Scientist: The target is the transcriptional coactivator p15 (PC4) C-terminal domain-containing protein from Veillonella: MAVVNFEIYKVLGTLSENKDGWKKQLTCTSWGRYNPKFDLRSWDSEYNGMTKGITLSLEEITALRDLLNEVDLEAAYEESVAERQAAKAAEKAAEKDSADE

The starting binder is a nanobody: QVQLVESGGGMVQPGGSLRLSCAASGFTFRNYKMSWVRRAPGKGPEWVSYIDGGGVSTPYADSVKGRFTISRDNAKNTLYLQMNSLKPEDTALYYCARIVITSSGSRDYWGQGTQVTVSS

Backbone model:
Amino acid sequence: MAVVNFEIYKVLGTLSENKDGWKKQLTCTSWGRYNPKFDLRSWDSEYNGMTKGITLSLEEITALRDLLNEVDLEAAYEESVAERQAAKAAEKAAEKDSADE
Amino acid sequence: QVQLVESGGGMVQPGGSLRLSCAASGFTFRNYKMSWVRRAPGKGPEWVSYIDGGGVSTPYADSVKGRFTISRDNAKNTLYLQMNSLKPEDTALYYCARIVITSSGSRDYWGQGTQVTVSS
């Protein structure tokens, strides 16, 4: 039986926790025999279960930090929602015109 | 050198309150999951509470839920435990611990502890 060993050296922070105790966390984690990397994934309350996640090198997490400091996160989200709503409305209008033909 | 120095213990009557502190040095405190662990007379260690680096996730042992509050001040490198409604069974040596989680358990670094005695 193959089990992926890990060591979570740092639990830097928890982004969210659901009512079932699953936590989405930023950690510094080593997988198997590899040196630690930054890791984003969800863990259950006892760290027995985990989701798929993403590892990031020091260079990559540093770039992400700098990017997040430059973008307007609220505007990016709100504008994307509005653009999707507009696209759905246009799609429905085109569908209605096609049905009248 | 890693150091964890607990303080704030003492003697208190049942129903009383104490606030424990743990001064951390020799490591980047804000990056570590921390814990309070207690050892009652004649018993093994009992986990009390954990707190992540950002202070968001703070699970508690059932025996202390609603009475104890873990917190941290990352600017002062200090971990706290506010203990309210203290009971005689809370009498123990309380340790501050730095936590590394492994697939088989955890690897902890402990301070020297501070004594809490709750007696009528």

Colleague: All structures and outcomes here are computed predictions, untested by experiment.

Scientist: Numbering each chain sequentially, binder D52 in CDR2 touches target G13 and hydrogen-bonds to T14. Is binding predicted to improve with D to F at position 52?

Colleague: No, it is predicted to worsen, and no reliable pose emerges. Phenylalanine cannot supply aspartate's hydrogen bonds, which may explain it. The start remains our template, the best design so far.

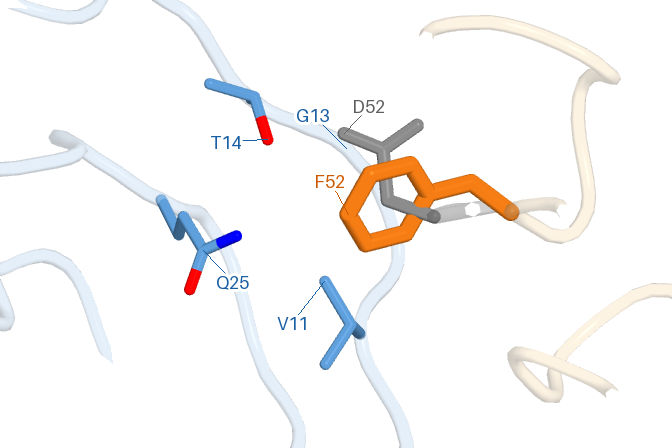
D to F at position 52, with the old side chain gray, the new one orange, and target V11, G13, T14 and Q25 blue. Only one of the repeated predictions is pictured each time, with dashes for its possible hydrogen bonds; the text counts only contacts that most of the models share.

Scientist: Binder G54 makes a backbone hydrogen bond with target L12. Is G to D at position 54 bad news?

Colleague: Yes, predicted binding suffers, and the binder's placement is uncertain. The loop may need glycine's flexibility to make that bond.

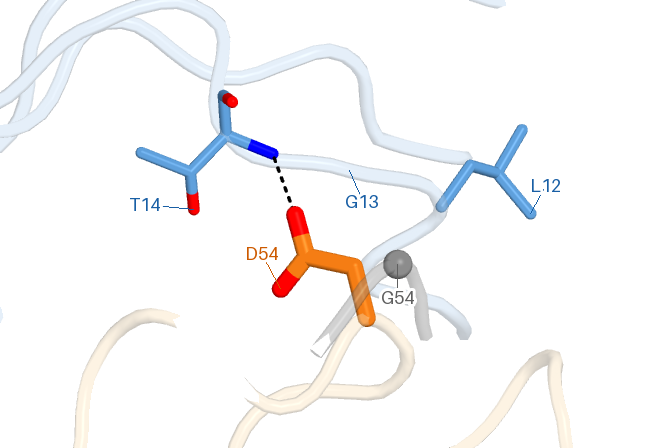
G to D at position 54, beside target L12, G13 and T14.

Scientist: Binder I99 in CDR3 only grazes target Y9. What's the verdict on I to E at position 99?

Colleague: Unfavorable: weaker predicted binding, with no dependable pose. So marginal a contact doesn't explain the loss.

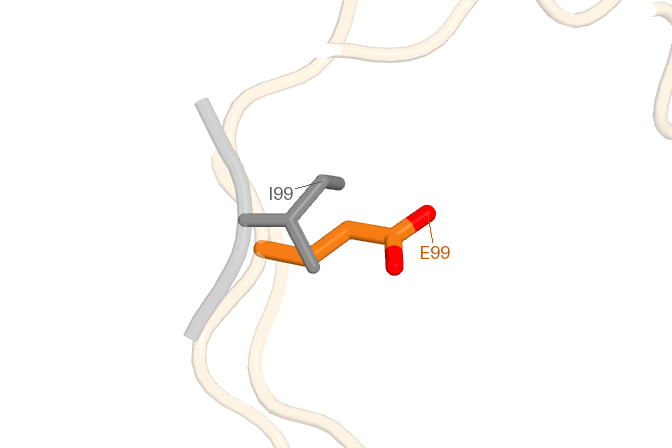
I to E at position 99, with no target residue near enough to draw.

Scientist: Binder S57 touches target T14, and binder R107 forms a salt bridge with target E7. Binder I101 lies against target I8 and Y47, bonding to I8's backbone. Should I expect S to Q at position 57, I to W at 101 and R to H at 107 to leave binding intact, or change it?

Colleague: Expect a change for the worse. The new contacts are unclear. Crowding by tryptophan or losing the salt bridge could contribute, but this variant cannot separate the substitutions.

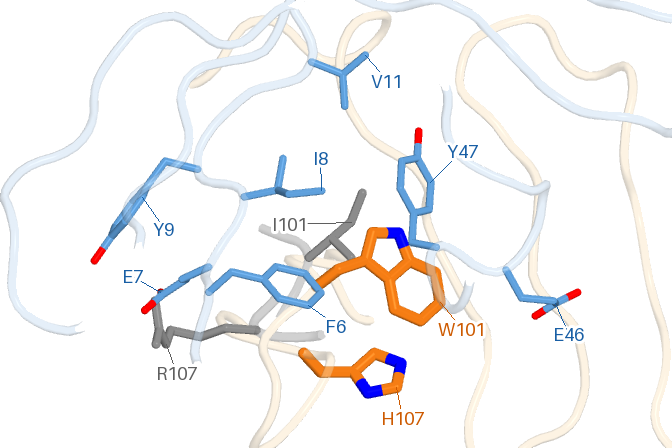
I to W at position 101 and R to H at 107, with target E7, I8, Y9 and Y47.

Scientist: Binder R30 has no consistent partner, while K33 touches target V11 and binder V56 touches target T14. Is binding better with R to Y at position 30, K to V at 33 and V to I at 56?

Colleague: No, it is modelled as worse. Without a trustworthy pose, I can't single out a cause.

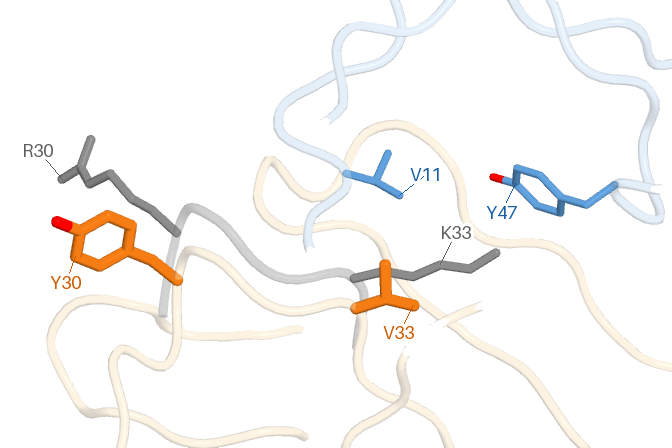
K to V at position 33 and R to Y at 30, with target V11 and Y47.

Scientist: Back to binder I101, against target I8 and Y47. Is I to R at position 101 bad news?

Colleague: Yes, computed binding suffers, and no clear pose forms. That hydrophobic patch probably accommodates a long, charged side chain poorly.

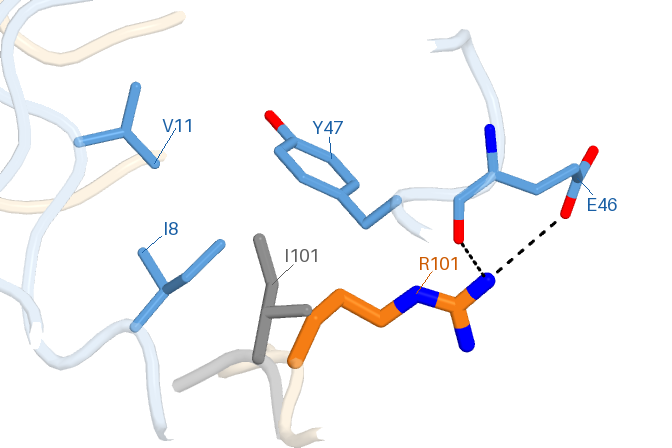
I to R at position 101, near target I8, V11, E46 and Y47.

Scientist: What's the verdict on S to Q at position 57 alone, replacing the serine beside target T14?

Colleague: Unfavorable: weaker predicted binding, with the docking unresolved. Glutamine may be too long or flexible here. It could also have contributed to the earlier combined loss.

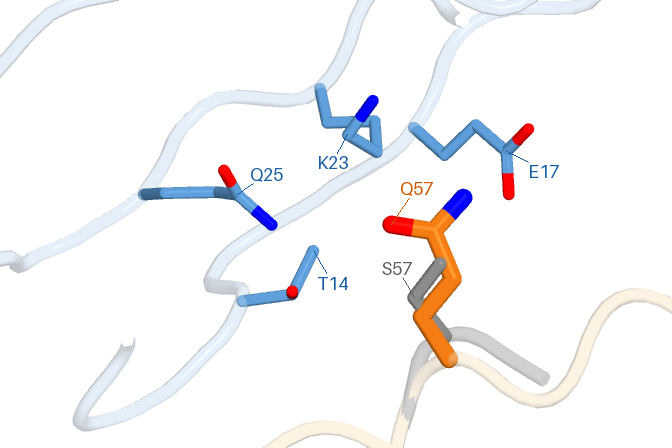
S to Q at position 57, near target T14, E17, K23 and Q25.

Scientist: Binder D52 and V56 contact target T14, and binder R107 pairs with target E7. Should D to E at position 52, V to G at 56 and R to A at 107 leave binding intact, or change it?

Colleague: Change it, for the worse, in the prediction. No pose is convincing. Alanine cannot form the salt bridge, and glutamate may overreach aspartate's partners, though neither effect is isolated.

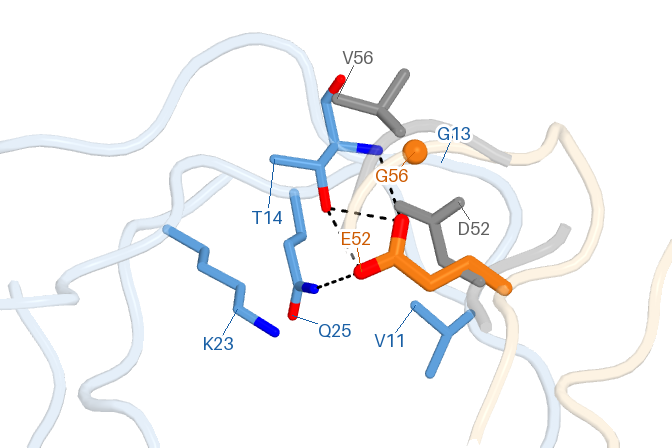
D to E at position 52 and V to G at 56, with target G13, T14, K23 and Q25.

Scientist: Binder G54 and S103 bond to the backbones of target L12 and F6, respectively, and the serine also bonds to target N5. Is binding better with G to A at position 54, S to G at 103 and R to E at 107, opposite target E7?

Colleague: No, it is predicted to be worse, with uncertain geometry. Glutamate might repel target E7, and the other substitutions might disturb backbone pairing. The template is still the start.

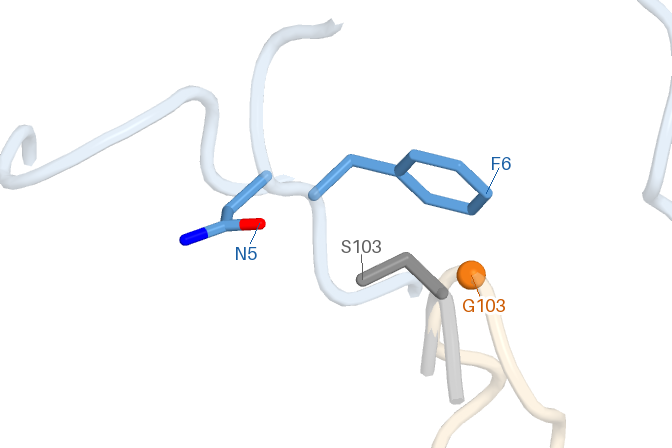
S to G at position 103, beside target N5 and F6.

Scientist: Take binder S57 again, resting on target T14. Is S to P at position 57 bad news?

Colleague: No, good news: predicted binding rises, and this becomes the template. Proline has no lasting target contact, but binder K33 gains a hydrogen bond to target Y47, and binder T58 meets target K23. Unlike glutamine, proline restricts the backbone, so it may hold CDR2 in a useful shape.

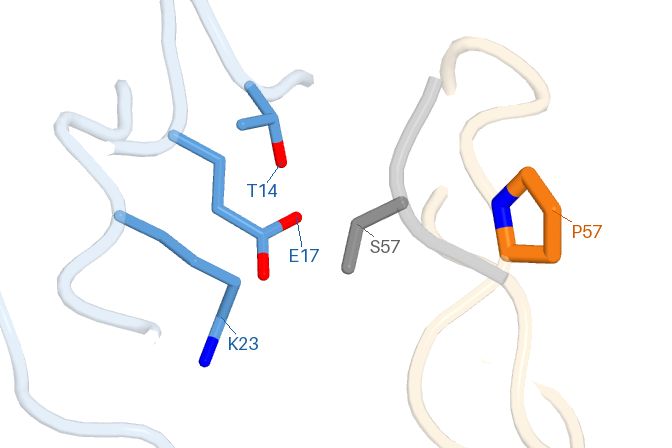
S to P at position 57, near target T14, E17 and K23.

Scientist: Binder K33 now contacts target V11 and Y47, binder D52 meets target V11, G13 and T14, and binder T102 touches target E7. What's the verdict on K to F at position 33, D to M at 52 and T to I at 102?

Colleague: Very unfavorable: far weaker predicted binding, and no credible pose. Losing aspartate's polar contacts is one plausible cause, but the substitutions arrive together.

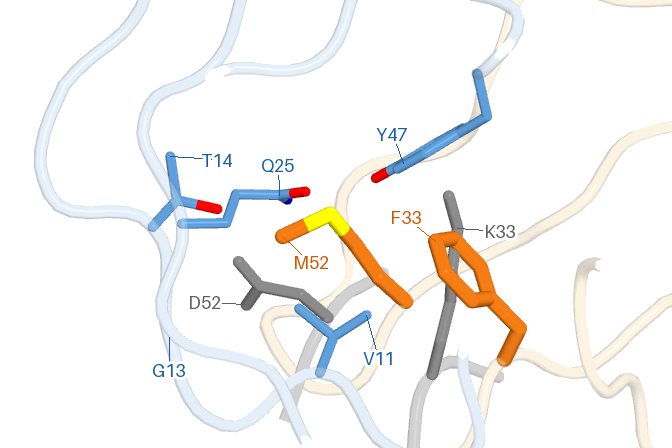
D to M at position 52 and K to F at 33, with target V11, T14, Q25 and Y47.

Scientist: Binder N31 in CDR1 leans on target K10 and L12. Should I expect N to Y at position 31 to leave binding intact, or change it?

Colleague: Expect a change for the worse. Tyrosine keeps those neighbors and adds a backbone bond to target V11, while CDR3 gains bonds to target F6 and Y9. However, binder K33 loses target V11 and Y47, and binder D52 also loses target V11. Those losses may outweigh the gains.

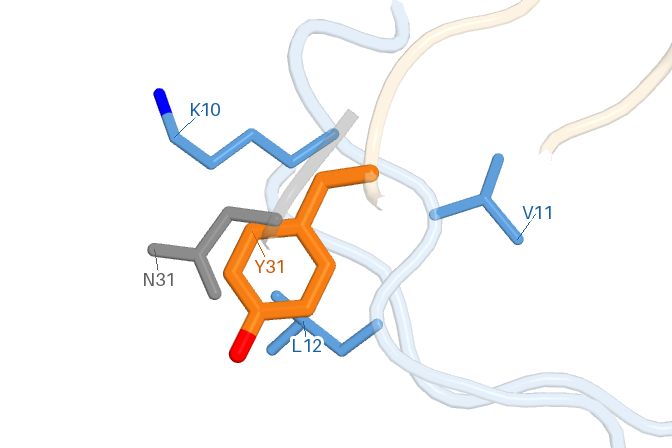
N to Y at position 31, beside target K10, V11 and L12.

Scientist: Binder Y32, K33 and S103 hydrogen-bond to target K10, Y47 and N5, respectively. Is binding better with Y to M at position 32, K to V at 33 and S to L at 103?

Colleague: No, it is predicted to be far worse, and the binder cannot be placed reliably. Making all these side chains nonpolar probably costs hydrogen bonds, though each one's share is unknown.

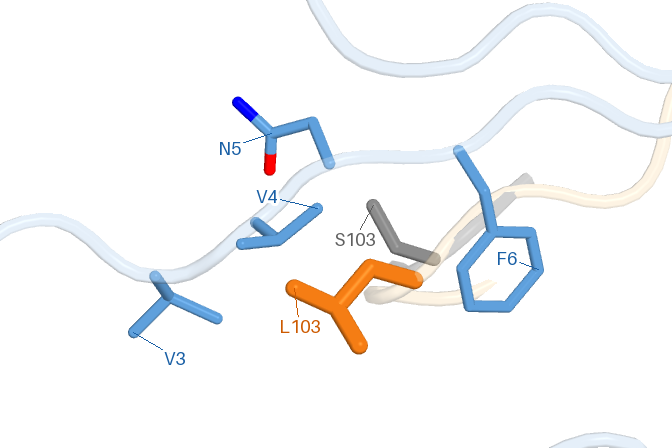
S to L at position 103, near target V3, V4, N5 and F6.

Scientist: Is K to F at position 33 bad news by itself, given that the lysine touches target V11 and bonds to Y47?

Colleague: No, good news: modelled binding rises, and F33 joins P57 in the template. The ring nestles against target I8, V11 and Y47, a hydrophobic patch that likely suits it better than lysine. Valine, seen only in combinations, may be too short.

Binder N31 gains a backbone bond to target V11. Binder D52 leaves target G13 and T14 for a salt bridge with K23 and a hydrogen bond to Q25. The earlier loss with F33 therefore probably reflects its companions or the combination.

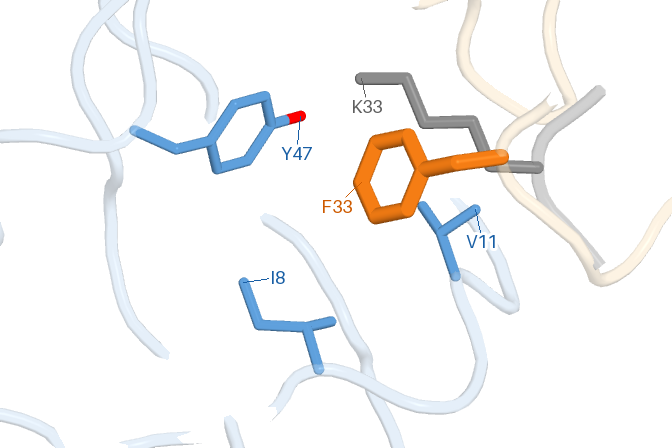
K to F at position 33, with target I8, V11 and Y47.

Scientist: In this template, binder N31 touches target L12 and bonds to V11's backbone. What's the verdict on N to Y at position 31 now?

Colleague: Indifferent: no real change in predicted binding, so the template stays. Tyrosine adds contact with target K10, while binder D52 loses target V11. The substitution may cost less here because there is no longer a binder K33 to dislodge.

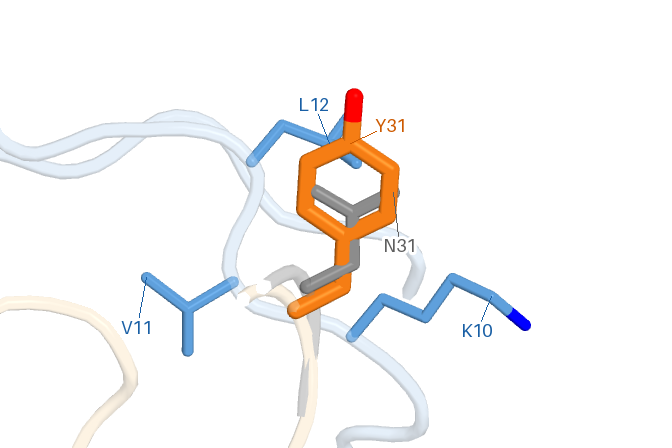
N to Y at position 31, with target K10, V11 and L12.

Scientist: Binder N31 still meets target V11 and L12, binder Y50 has no stable partner, and binder V56 just brushes target E17 and K23. Should N to Y at position 31, Y to F at 50 and V to G at 56 leave binding intact, or change it?

Colleague: Change it, for the better, by prediction, and all three enter the template. Binder Y31 adds target K10, binder F50 settles against target E46 and Y47, and binder P57 reaches target E17, although binder T58 loses target Y47.

Dropping the hydroxyl may let ring 50 sit closer, and glycine may let the loop adjust. Y31 alone is neutral, which points to the other substitutions or their interplay without isolating either.

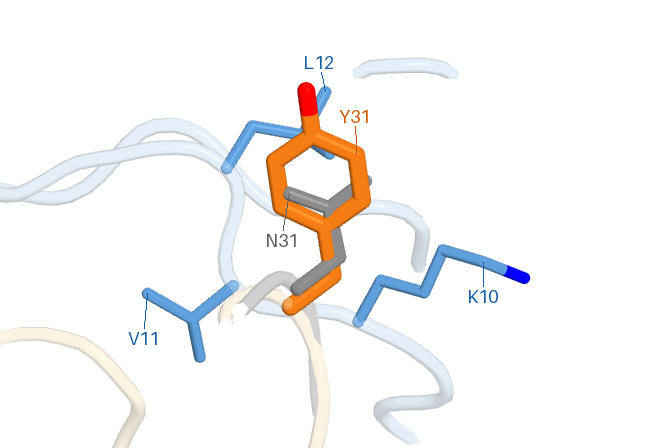
N to Y at position 31, next to target K10, V11 and L12.

Scientist: Binder T102 rests against target E7. Is binding better with T to L at position 102?

Colleague: No, it is predicted to be about the same, so threonine stays. Leucine also touches target E7, and binder I101 regains packing with target I8. This contact apparently doesn't need threonine's hydroxyl.

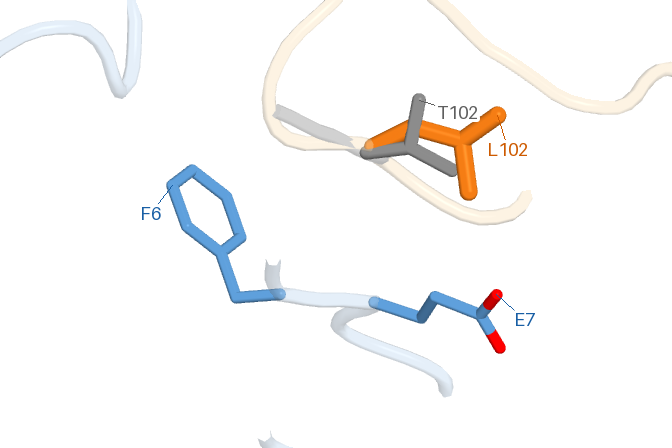
T to L at position 102, beside target F6 and E7.

Scientist: Which design comes out best overall?

Colleague: The one carrying Y31, F33, F50, G56 and P57. Its predicted binding is far better than the start's, with moderate confidence in the interface. Its sequence is: QVQLVESGGGMVQPGGSLRLSCAASGFTFRYYFMSWVRRAPGKGPEWVSFIDGGGGPTPYADSVKGRFTISRDNAKNTLYLQMNSLKPEDTALYYCARIVITSSGSRDYWGQGTQVTVSS

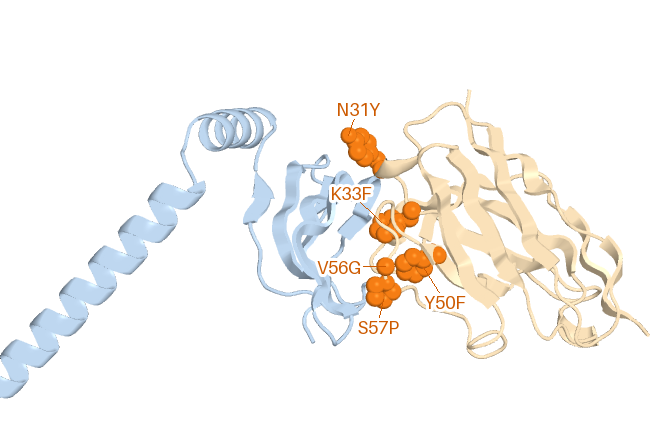
The whole final complex, with the target pale blue, the binder pale orange, and side chains that differ from the start as orange spheres.

Scientist: So what does this target want from a binder?

Colleague: The predictions favor backbone pairing along its strand: binder S103, I101 and Y31 with target F6, I8 and V11, respectively. They also favor hydrophobic cover for target I8, V11 and Y47, supplied by binder F33 with I101 and F50 alongside. Proline at binder position 57 helps, probably through loop shape. F33 and P57 each have support from a single substitution, while F50 and G56 are supported only as part of a group.

Around that core, the favored design keeps complementary polar groups: binder D52 with target K23, Q25 and Y47, binder R107 with target E7 and Y9, and binder Y32 with target K10. Binder position 102 accepts threonine or leucine, while tyrosine at 31 depends on its neighbors.

On the binder, the predictions argue against phenylalanine at 52, aspartate at 54, glutamine at 57, glutamate at 99 and arginine at 101, and against stripping several hydrogen-bonding side chains at once.